# Side-chain swaps in a minibinder against a TIGR03943 family putative permease subunit

## The starting design

The starting design is a 68-residue minibinder directed at a bacterial putative permease subunit of the TIGR03943 family, whose sequence here may represent a single domain.

Target: KKSQYLKPDTSSYFSKSAYEKEMRTAADKYLSQDSIQITNENYMEVMEAIYDYPDEFEGKTIQFTGFVYNDPSHANSQFLFRFGIIHCIADSGVYGLLTKGNTRQYENNTWITAKGKLVNHYHKELKQNLPTLEIDSFTKVDKPENPYVYRAF

Starting binder: MKKPRLYLVIERDPFGRIKRLILFEGEEAVDRFLRRLRESNRKKKRFVDDDGNEKTRKATVIDISEDQ

Here is the predicted structure of the unmutated complex.
Amino acid sequence: KKSQYLKPDTSSYFSKSAYEKEMRTAADKYLSQDSIQITNENYMEVMEAIYDYPDEFEGKTIQFTGFVYNDPSHANSQFLFRFGIIHCIADSGVYGLLTKGNTRQYENNTWITAKGKLVNHYHKELKQNLPTLEIDSFTKVDKPENPYVYRAF
Amino acid sequence: MKKPRLYLVIERDPFGRIKRLILFEGEEAVDRFLRRLRESNRKKKRFVDDDGNEKTRKATVIDISEDQ
Repeated sequence: KKSQYLKPDTSSYFSKSAYEKEMRTAADKYLSQDSIQITNENYMEVMEAIYDYPDEFEGKTIQFTGFVYNDPSHANSQFLFRFGIIHCIADSGVYGLLTKGNTRQYENNTWITAKGKLVNHYHKELKQNLPTLEIDSFTKVDKPENPYVYRAF
Repeated sequence: MKKPRLYLVIERDPFGRIKRLILFEGEEAVDRFLRRLRESNRKKKRFVDDDGNEKTRKATVIDISEDQ
């Protein structure tokens, strides 16, 4: 009974397993490191890897420069962000990590370089476990001359 | 004086994992991002699950603005 009938042509589509292999390949060089230096060039790739494999990144030391956003309504909602560009500057947004530490001593939009350990925490407002930078140390820095980071596709 | 509204966006990959947390200032910035995401879903790599169903990247938008 199985004869010719119309099926969606998905032969060119990327399978789940192919996608997962691509994600693993992109993350592997960072997963091999205990301490990861984040630069303007690798920022978006490292952030994606952390979100892709939060359990495997847990415990690693991360250092990066970004600006502080402390949510005034939720004491546990502290972030460190960079301006990022995915397609063009008109689509820019800010990309980064939740943090724990005394960043509330600074006003929002203050730039710091932070170093700390990645730990997964349940975030009540977002209702999920998320990678969070438990900050060991930070230093106030000037806004970078190039404040943007870029996503390579 | 009126402050811009702030939005936290959770971008998810086609299979439901969080890909990025993104902060946008202003509804117009979020609208542009969502339009670009839809276009990327149509024009870039396209994904399928084991049942043959197409899967796409998605975003959840959360208004986190407060009065000031």

The binder's second strand lies along the target, with Leu23 making a backbone hydrogen bond to target Val94. Its third strand pairs with the target loop around Tyr13 and Phe14. Between these regions, binder Arg17, Lys19 and Arg20 form salt bridges with target Glu20, Asp52 and Glu48, respectively.

All structures and binding effects described here come from calculation rather than experiment. Each mutant is built from, and compared with, the current lead, the best design up to that point.

## Phe47Ile + Ile62Asp

Predicted affinity falls sharply with Phe47Ile + Ile62Asp. In the third strand, Ile47 still meets target Phe14 and Tyr19, but without an aromatic ring. In the fourth, Asp62 grazes target Leu126 as isoleucine did, now placing a charge beside it. Either change could be costly, and the starting design remains the lead.

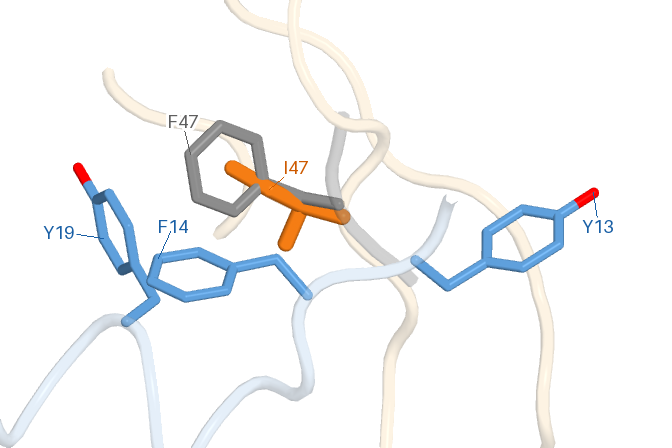
Phe47Ile beside target Tyr13, Phe14 and Tyr19, with the old side chain gray, the new one orange and target residues blue. The close-ups each come from a single predicted structure, whose polar contacts are dashed; only those that persist from model to model count as bonds in the text.

## Lys45Tyr

The Lys45Tyr mutant is less likely to bind, by the model. This loop lysine rests against target Phe14 and forms a salt bridge with target Glu22. Tyrosine loses the bridge and only brushes the ring, suggesting that a flexible, positive side chain suits the site better.

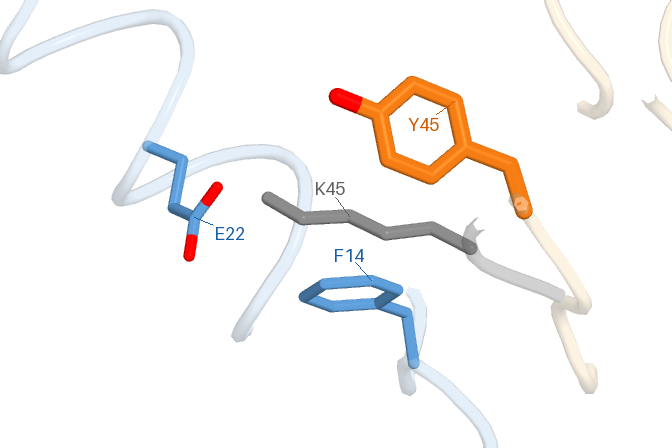
Lys45Tyr with target Phe14 and Glu22.

## Arg46Gln + Phe47Leu

The calculation strongly disfavors Arg46Gln + Phe47Leu. Gln46 gives up arginine's hydrogen bond and packing with target Tyr13, while Leu47 moves off target Phe14 toward Tyr13 and Ser15. Binder residues 46 and 48 both lose their backbone bonds to target Phe14, so the pair appears to loosen the third strand's hold.

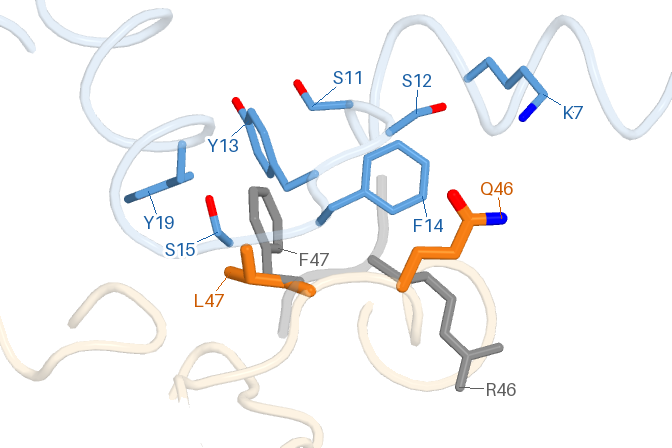
Arg46Gln + Phe47Leu along the target stretch containing Tyr13, Phe14, Ser15 and Tyr19.

## Lys44Arg + Ile62Ala

With Lys44Arg + Ile62Ala, predicted affinity is much lower, and the model cannot place the binder reliably. The original residues make only glancing contact, loop Lys44 with target Phe153 and Ile62 with target Leu126. Such marginal contacts do not explain so large an effect.

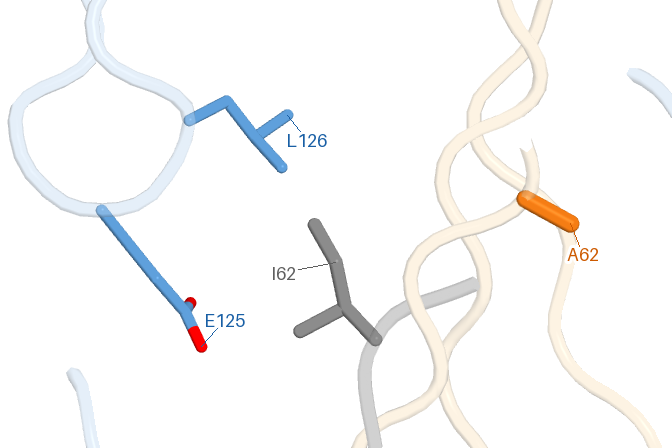
Ile62Ala laid onto the earlier design's pose, near target Glu125 and Leu126.

## Arg46Val

Arg46Val is predicted to destabilize the complex. Valine preserves the backbone bond to target Phe14 and still touches target Tyr13, but its side chain cannot hydrogen-bond to that tyrosine. Binder Glu54 also loses contact with it. Arginine's reach and polar tip therefore seem to add something beyond strand pairing.

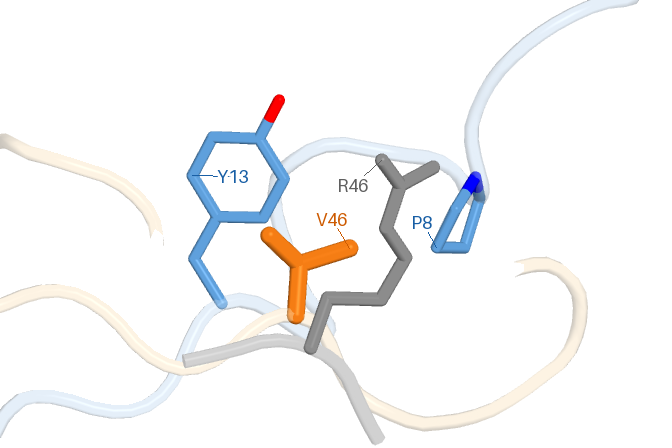
Arg46Val with target Pro8 and Tyr13.

## Leu21Gln + Phe47Gln

Leu21Gln + Phe47Gln leaves the binder far less likely to bind, by the model, and no dependable pose emerges. In the lead, second-strand Leu21 sits against target Tyr51 and Leu130, and Phe47 against target Phe14 and Tyr19. Polar amides probably suit these hydrophobic patches poorly, although their separate costs are unknown.

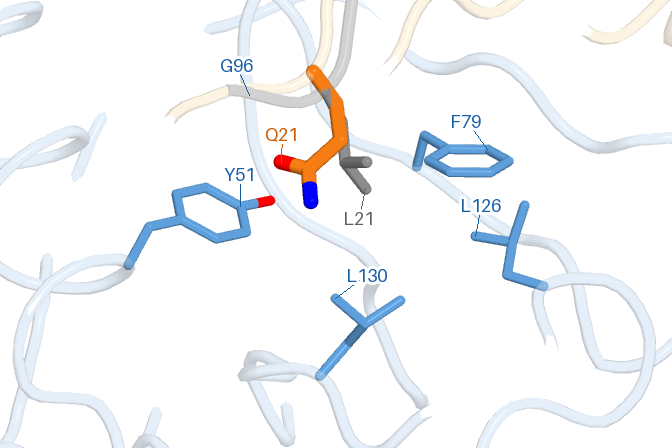
Leu21Gln laid onto the earlier design's pose, among target Tyr51, Phe79, Leu126 and Leu130.

## Ser40Ala

Predicted affinity is essentially unchanged by Ser40Ala. This helix serine has no consistent target partner, whereas alanine touches target Phe153. The small nonpolar contact apparently adds little, and the swap is not retained.

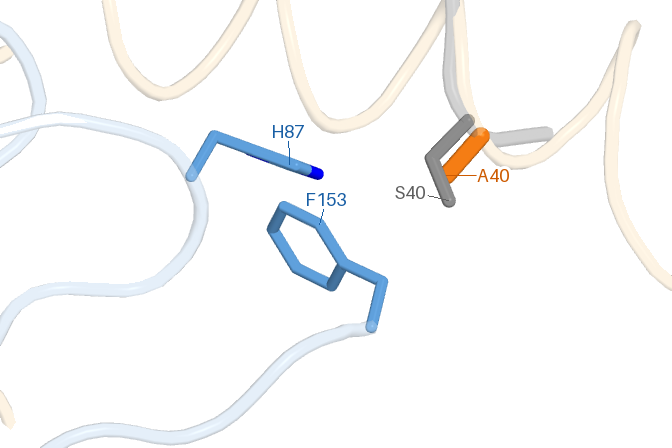
Ser40Ala near target His87 and Phe153.

## Leu6Met

Predicted affinity rises with Leu6Met. Both side chains lie against target Tyr69 from the binder's first strand, but the longer, more flexible methionine may fit the ring better. Binder Ile10 also gains contact with target Leu126. This mutant becomes the current lead.

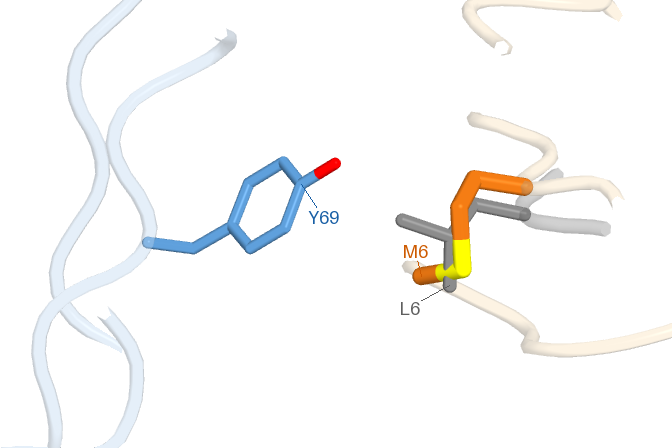
Leu6Met beside target Tyr69.

## Arg32Asn

The calculation is indifferent to Arg32Asn. From the binder's helix, arginine donates a hydrogen bond to the backbone of target Ala90, while the shorter asparagine finds no lasting partner. The bond seems dispensable, but the lead keeps Arg32.

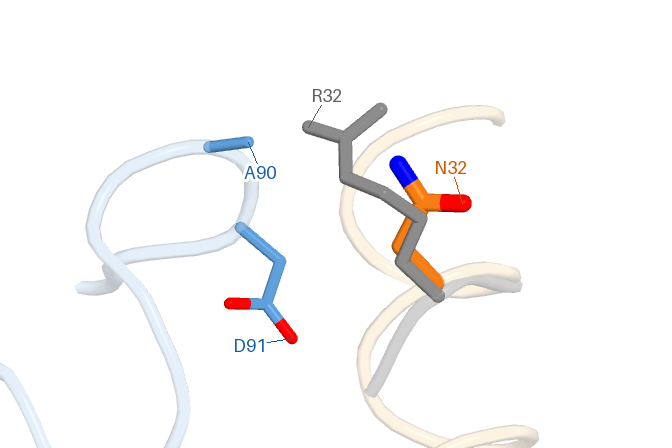
Arg32Asn near target Ala90 and Asp91.

## Asp13Ile + Ile64Asn

Asp13Ile + Ile64Asn is predicted to destabilize the complex severely. Both positions lie in binder loops. Ile13 still touches target Tyr19 but loses aspartate's hydrogen bond to it. Asn64 replaces weak contacts with hydrogen bonds to target Tyr69 and Asp71, while binder Met6 loses its contact with that same Tyr69. The losses may outweigh the new bonds, even though the charge repulsion with target Asp52 is gone.

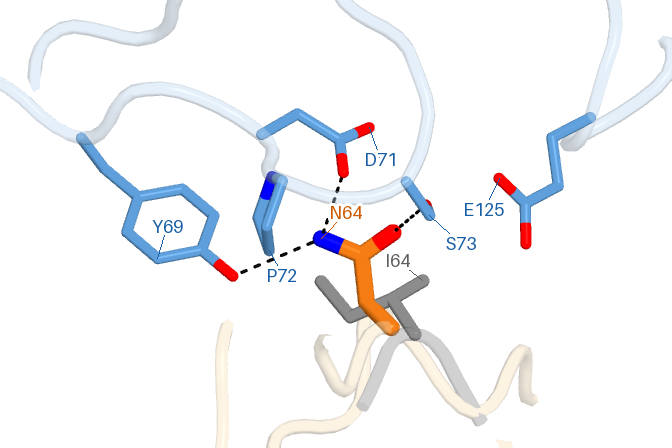
Ile64Asn with target Tyr69, Asp71, Pro72 and Ser73.

## Arg36Lys + Arg46Pro

Predicted affinity falls steeply for Arg36Lys + Arg46Pro, and the binder shifts on the target. In the helix, Lys36 still touches target Asp91 but loses the salt bridge and the contact with target His87. Pro46 scarcely reaches target Tyr13 and no longer bonds to the backbone of target Phe14. Proline lacks an amide hydrogen and fits strands poorly, which plausibly contributes.

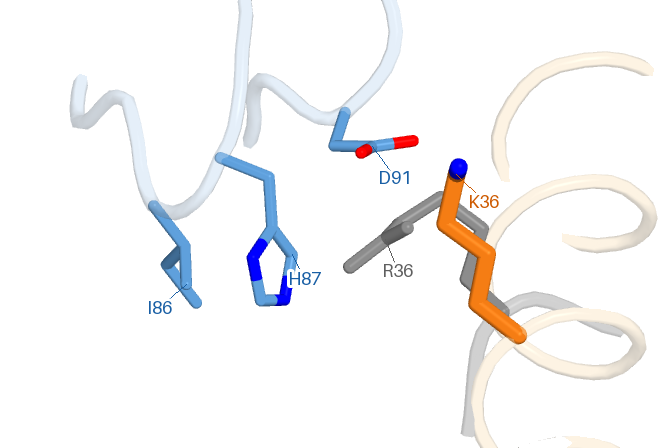
Arg36Lys with target Ile86, His87 and Asp91.

## Lys19Ile + Arg20Lys

The Lys19Ile + Arg20Lys mutant is heavily disfavored by the calculation, which yields no trustworthy placement. In the lead, these second-strand residues form salt bridges with target Asp52 and Glu48, and Lys19 also hydrogen-bonds to target Tyr19. Isoleucine can do neither, and lysine has less reach than arginine, so the pair probably weakens the match to this acidic patch.

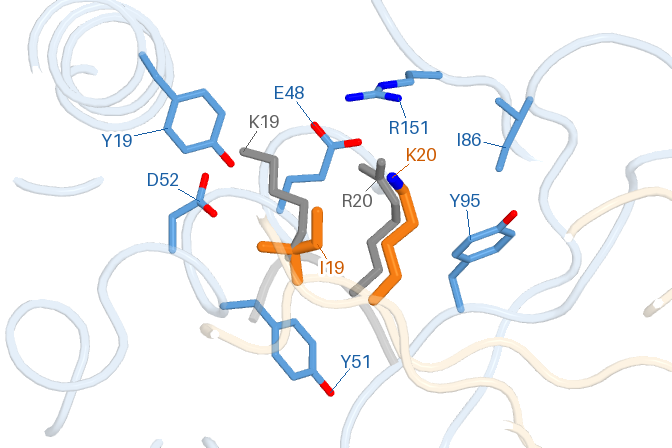
Lys19Ile + Arg20Lys among target Tyr19, Glu48, Asp52, Tyr95 and Arg151.

## Arg20Asp

Predicted affinity is lower with Arg20Asp. The binder's arginine pairs with target Glu48 while lying near the like charge of target Arg151. Aspartate reverses this arrangement, bridging to Arg151 and facing Glu48, while staying against target Tyr95. Glu48 appears to be the more valuable partner, though lost contacts at binder Ile10 and Lys19 may also matter.

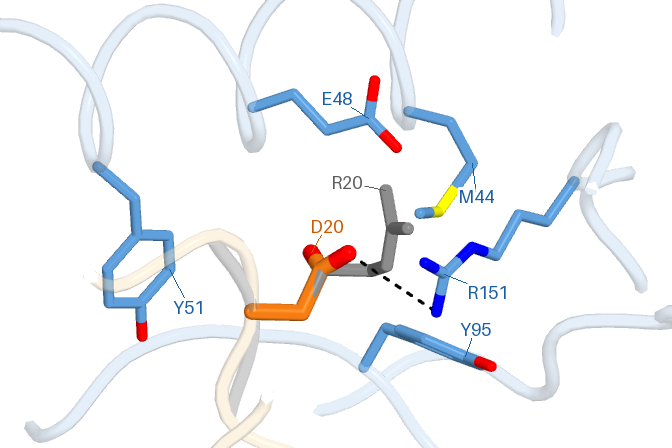
Arg20Asp with target Glu48, Tyr95 and Arg151.

## Leu23Arg + Lys45Arg

Leu23Arg + Lys45Arg is predicted to stabilize the complex. Arg23 keeps leucine's contacts with target Tyr69, Phe81 and Val94, presumably through its aliphatic stem, and its charge may interact well with the rings. Arg45 preserves both the contact with target Phe14 and the bridge to target Glu22. Nearby in the second strand, binder Leu21 gains a backbone bond to target Gly96, and binder Phe24 reaches target Ser92. Neither swap can be credited alone, and both enter the current lead.

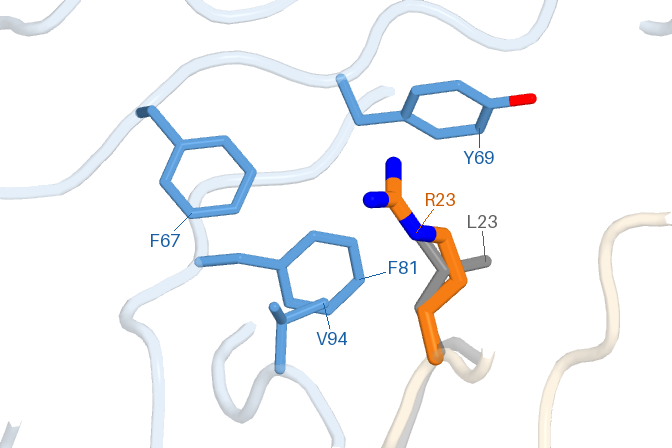
Leu23Arg among target Phe67, Tyr69, Phe81 and Val94.

## Phe47Tyr + Glu54Thr

By the model, Phe47Tyr + Glu54Thr is about as likely to bind as the current lead. Tyr47 keeps a ring against target Phe14 and Tyr19, and loop Thr54 touches target Tyr13 as glutamate did. The conserved contacts fit the neutral result, and neither swap is carried forward.

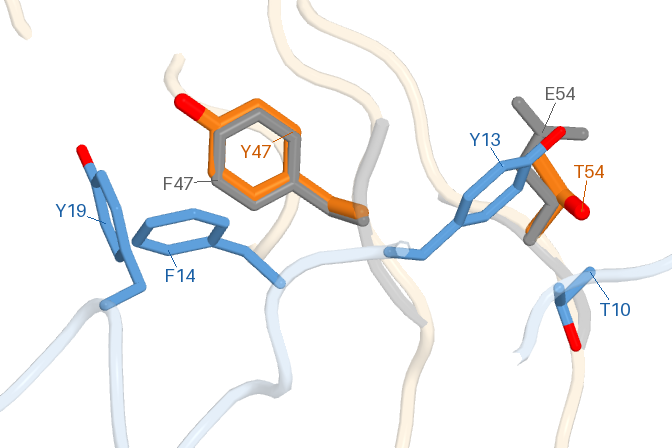
Phe47Tyr + Glu54Thr with target Thr10, Tyr13, Phe14 and Tyr19.

## Ile10Leu + Ile62Lys

The calculation favors Ile10Leu + Ile62Lys. In the first strand, Ile10 only skims target Gln128, whereas leucine nestles against target Leu126, Gln128 and Leu130. Residue 62 moves from target Leu126 to Glu125, where lysine's charge is complementary, although no salt bridge appears. Fuller packing and better charge matching could each contribute, and the pair joins the current lead.

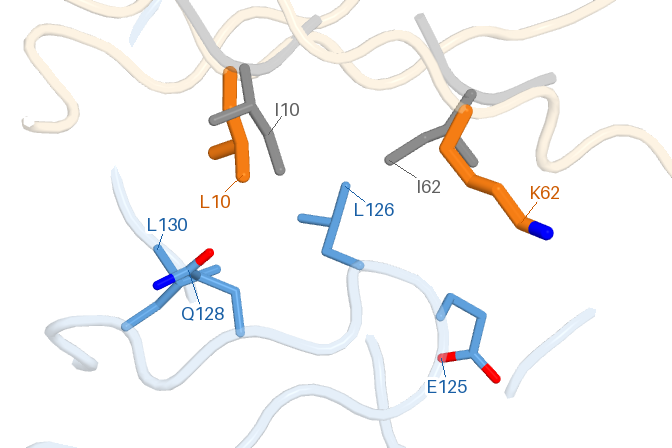
Ile10Leu + Ile62Lys with target Glu125, Leu126, Gln128 and Leu130.

## Ile18Val + Glu66Pro

Predicted affinity holds roughly steady with Ile18Val + Glu66Pro. Of these loop residues, Val18 keeps target Tyr51 and Gln128 and adds Leu130. Pro66 loses the backbone bond to target Ser73 and most contact with target Pro72. The effects may cancel or both be small, and the lead is unchanged.

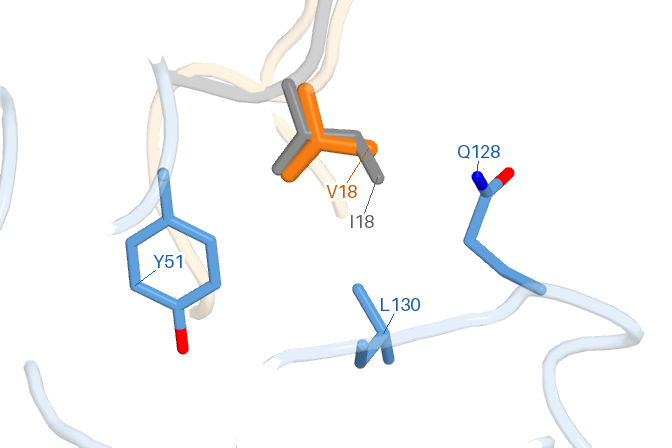
Ile18Val with target Tyr51, Gln128 and Leu130.

## The final design and the target's preferences

The best design carries Leu6Met + Ile10Leu + Leu23Arg + Lys45Arg + Ile62Lys. Its predicted affinity is far higher than that of the start, and its interface is modelled with confidence.

Final binder: MKKPRMYLVLERDPFGRIKRLIRFEGEEAVDRFLRRLRESNRKKRRFVDDDGNEKTRKATVKDISEDQ

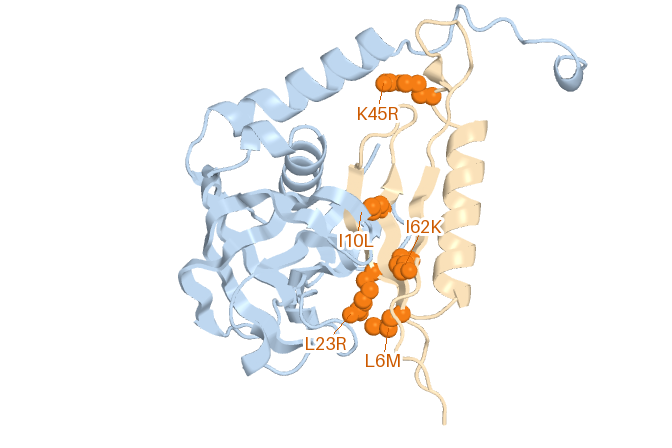
The final complex, with the target pale blue, the binder pale orange and side chains that differ from the start as orange spheres.

The predictions favor a binder that pairs backbones in two places: residues 21 and 23 with target Gly96 and Val94, and residues 46 and 48 with target Phe14 and Lys16. Around these strands, the favored design has hydrophobic side chains, with methionine at 6 against target Tyr69, leucine at 10 near target Leu126 and Leu130, and leucine at 21 against target Tyr51. An aromatic ring at 47 appears to suit target Phe14 and Tyr19, and arginine can occupy position 23 beside target Tyr69 and Phe81.

Positive side chains at binder positions 19, 20, 45 and 62 complement target Asp52, Glu48, Glu22 and Glu125, while arginine at 46 hydrogen-bonds to target Tyr13. Positions 32 and 40 tolerate the swaps tried.

The clearest things to avoid, by the calculation, are aspartate at 20, tyrosine at 45 and valine at 46. Paired swaps also caution against proline at 46, glutamine at 21, aspartate or alanine at 62, and removing the ring at 47, the charge at 19 or the hydrogen bond at 13, although none of these is tested alone.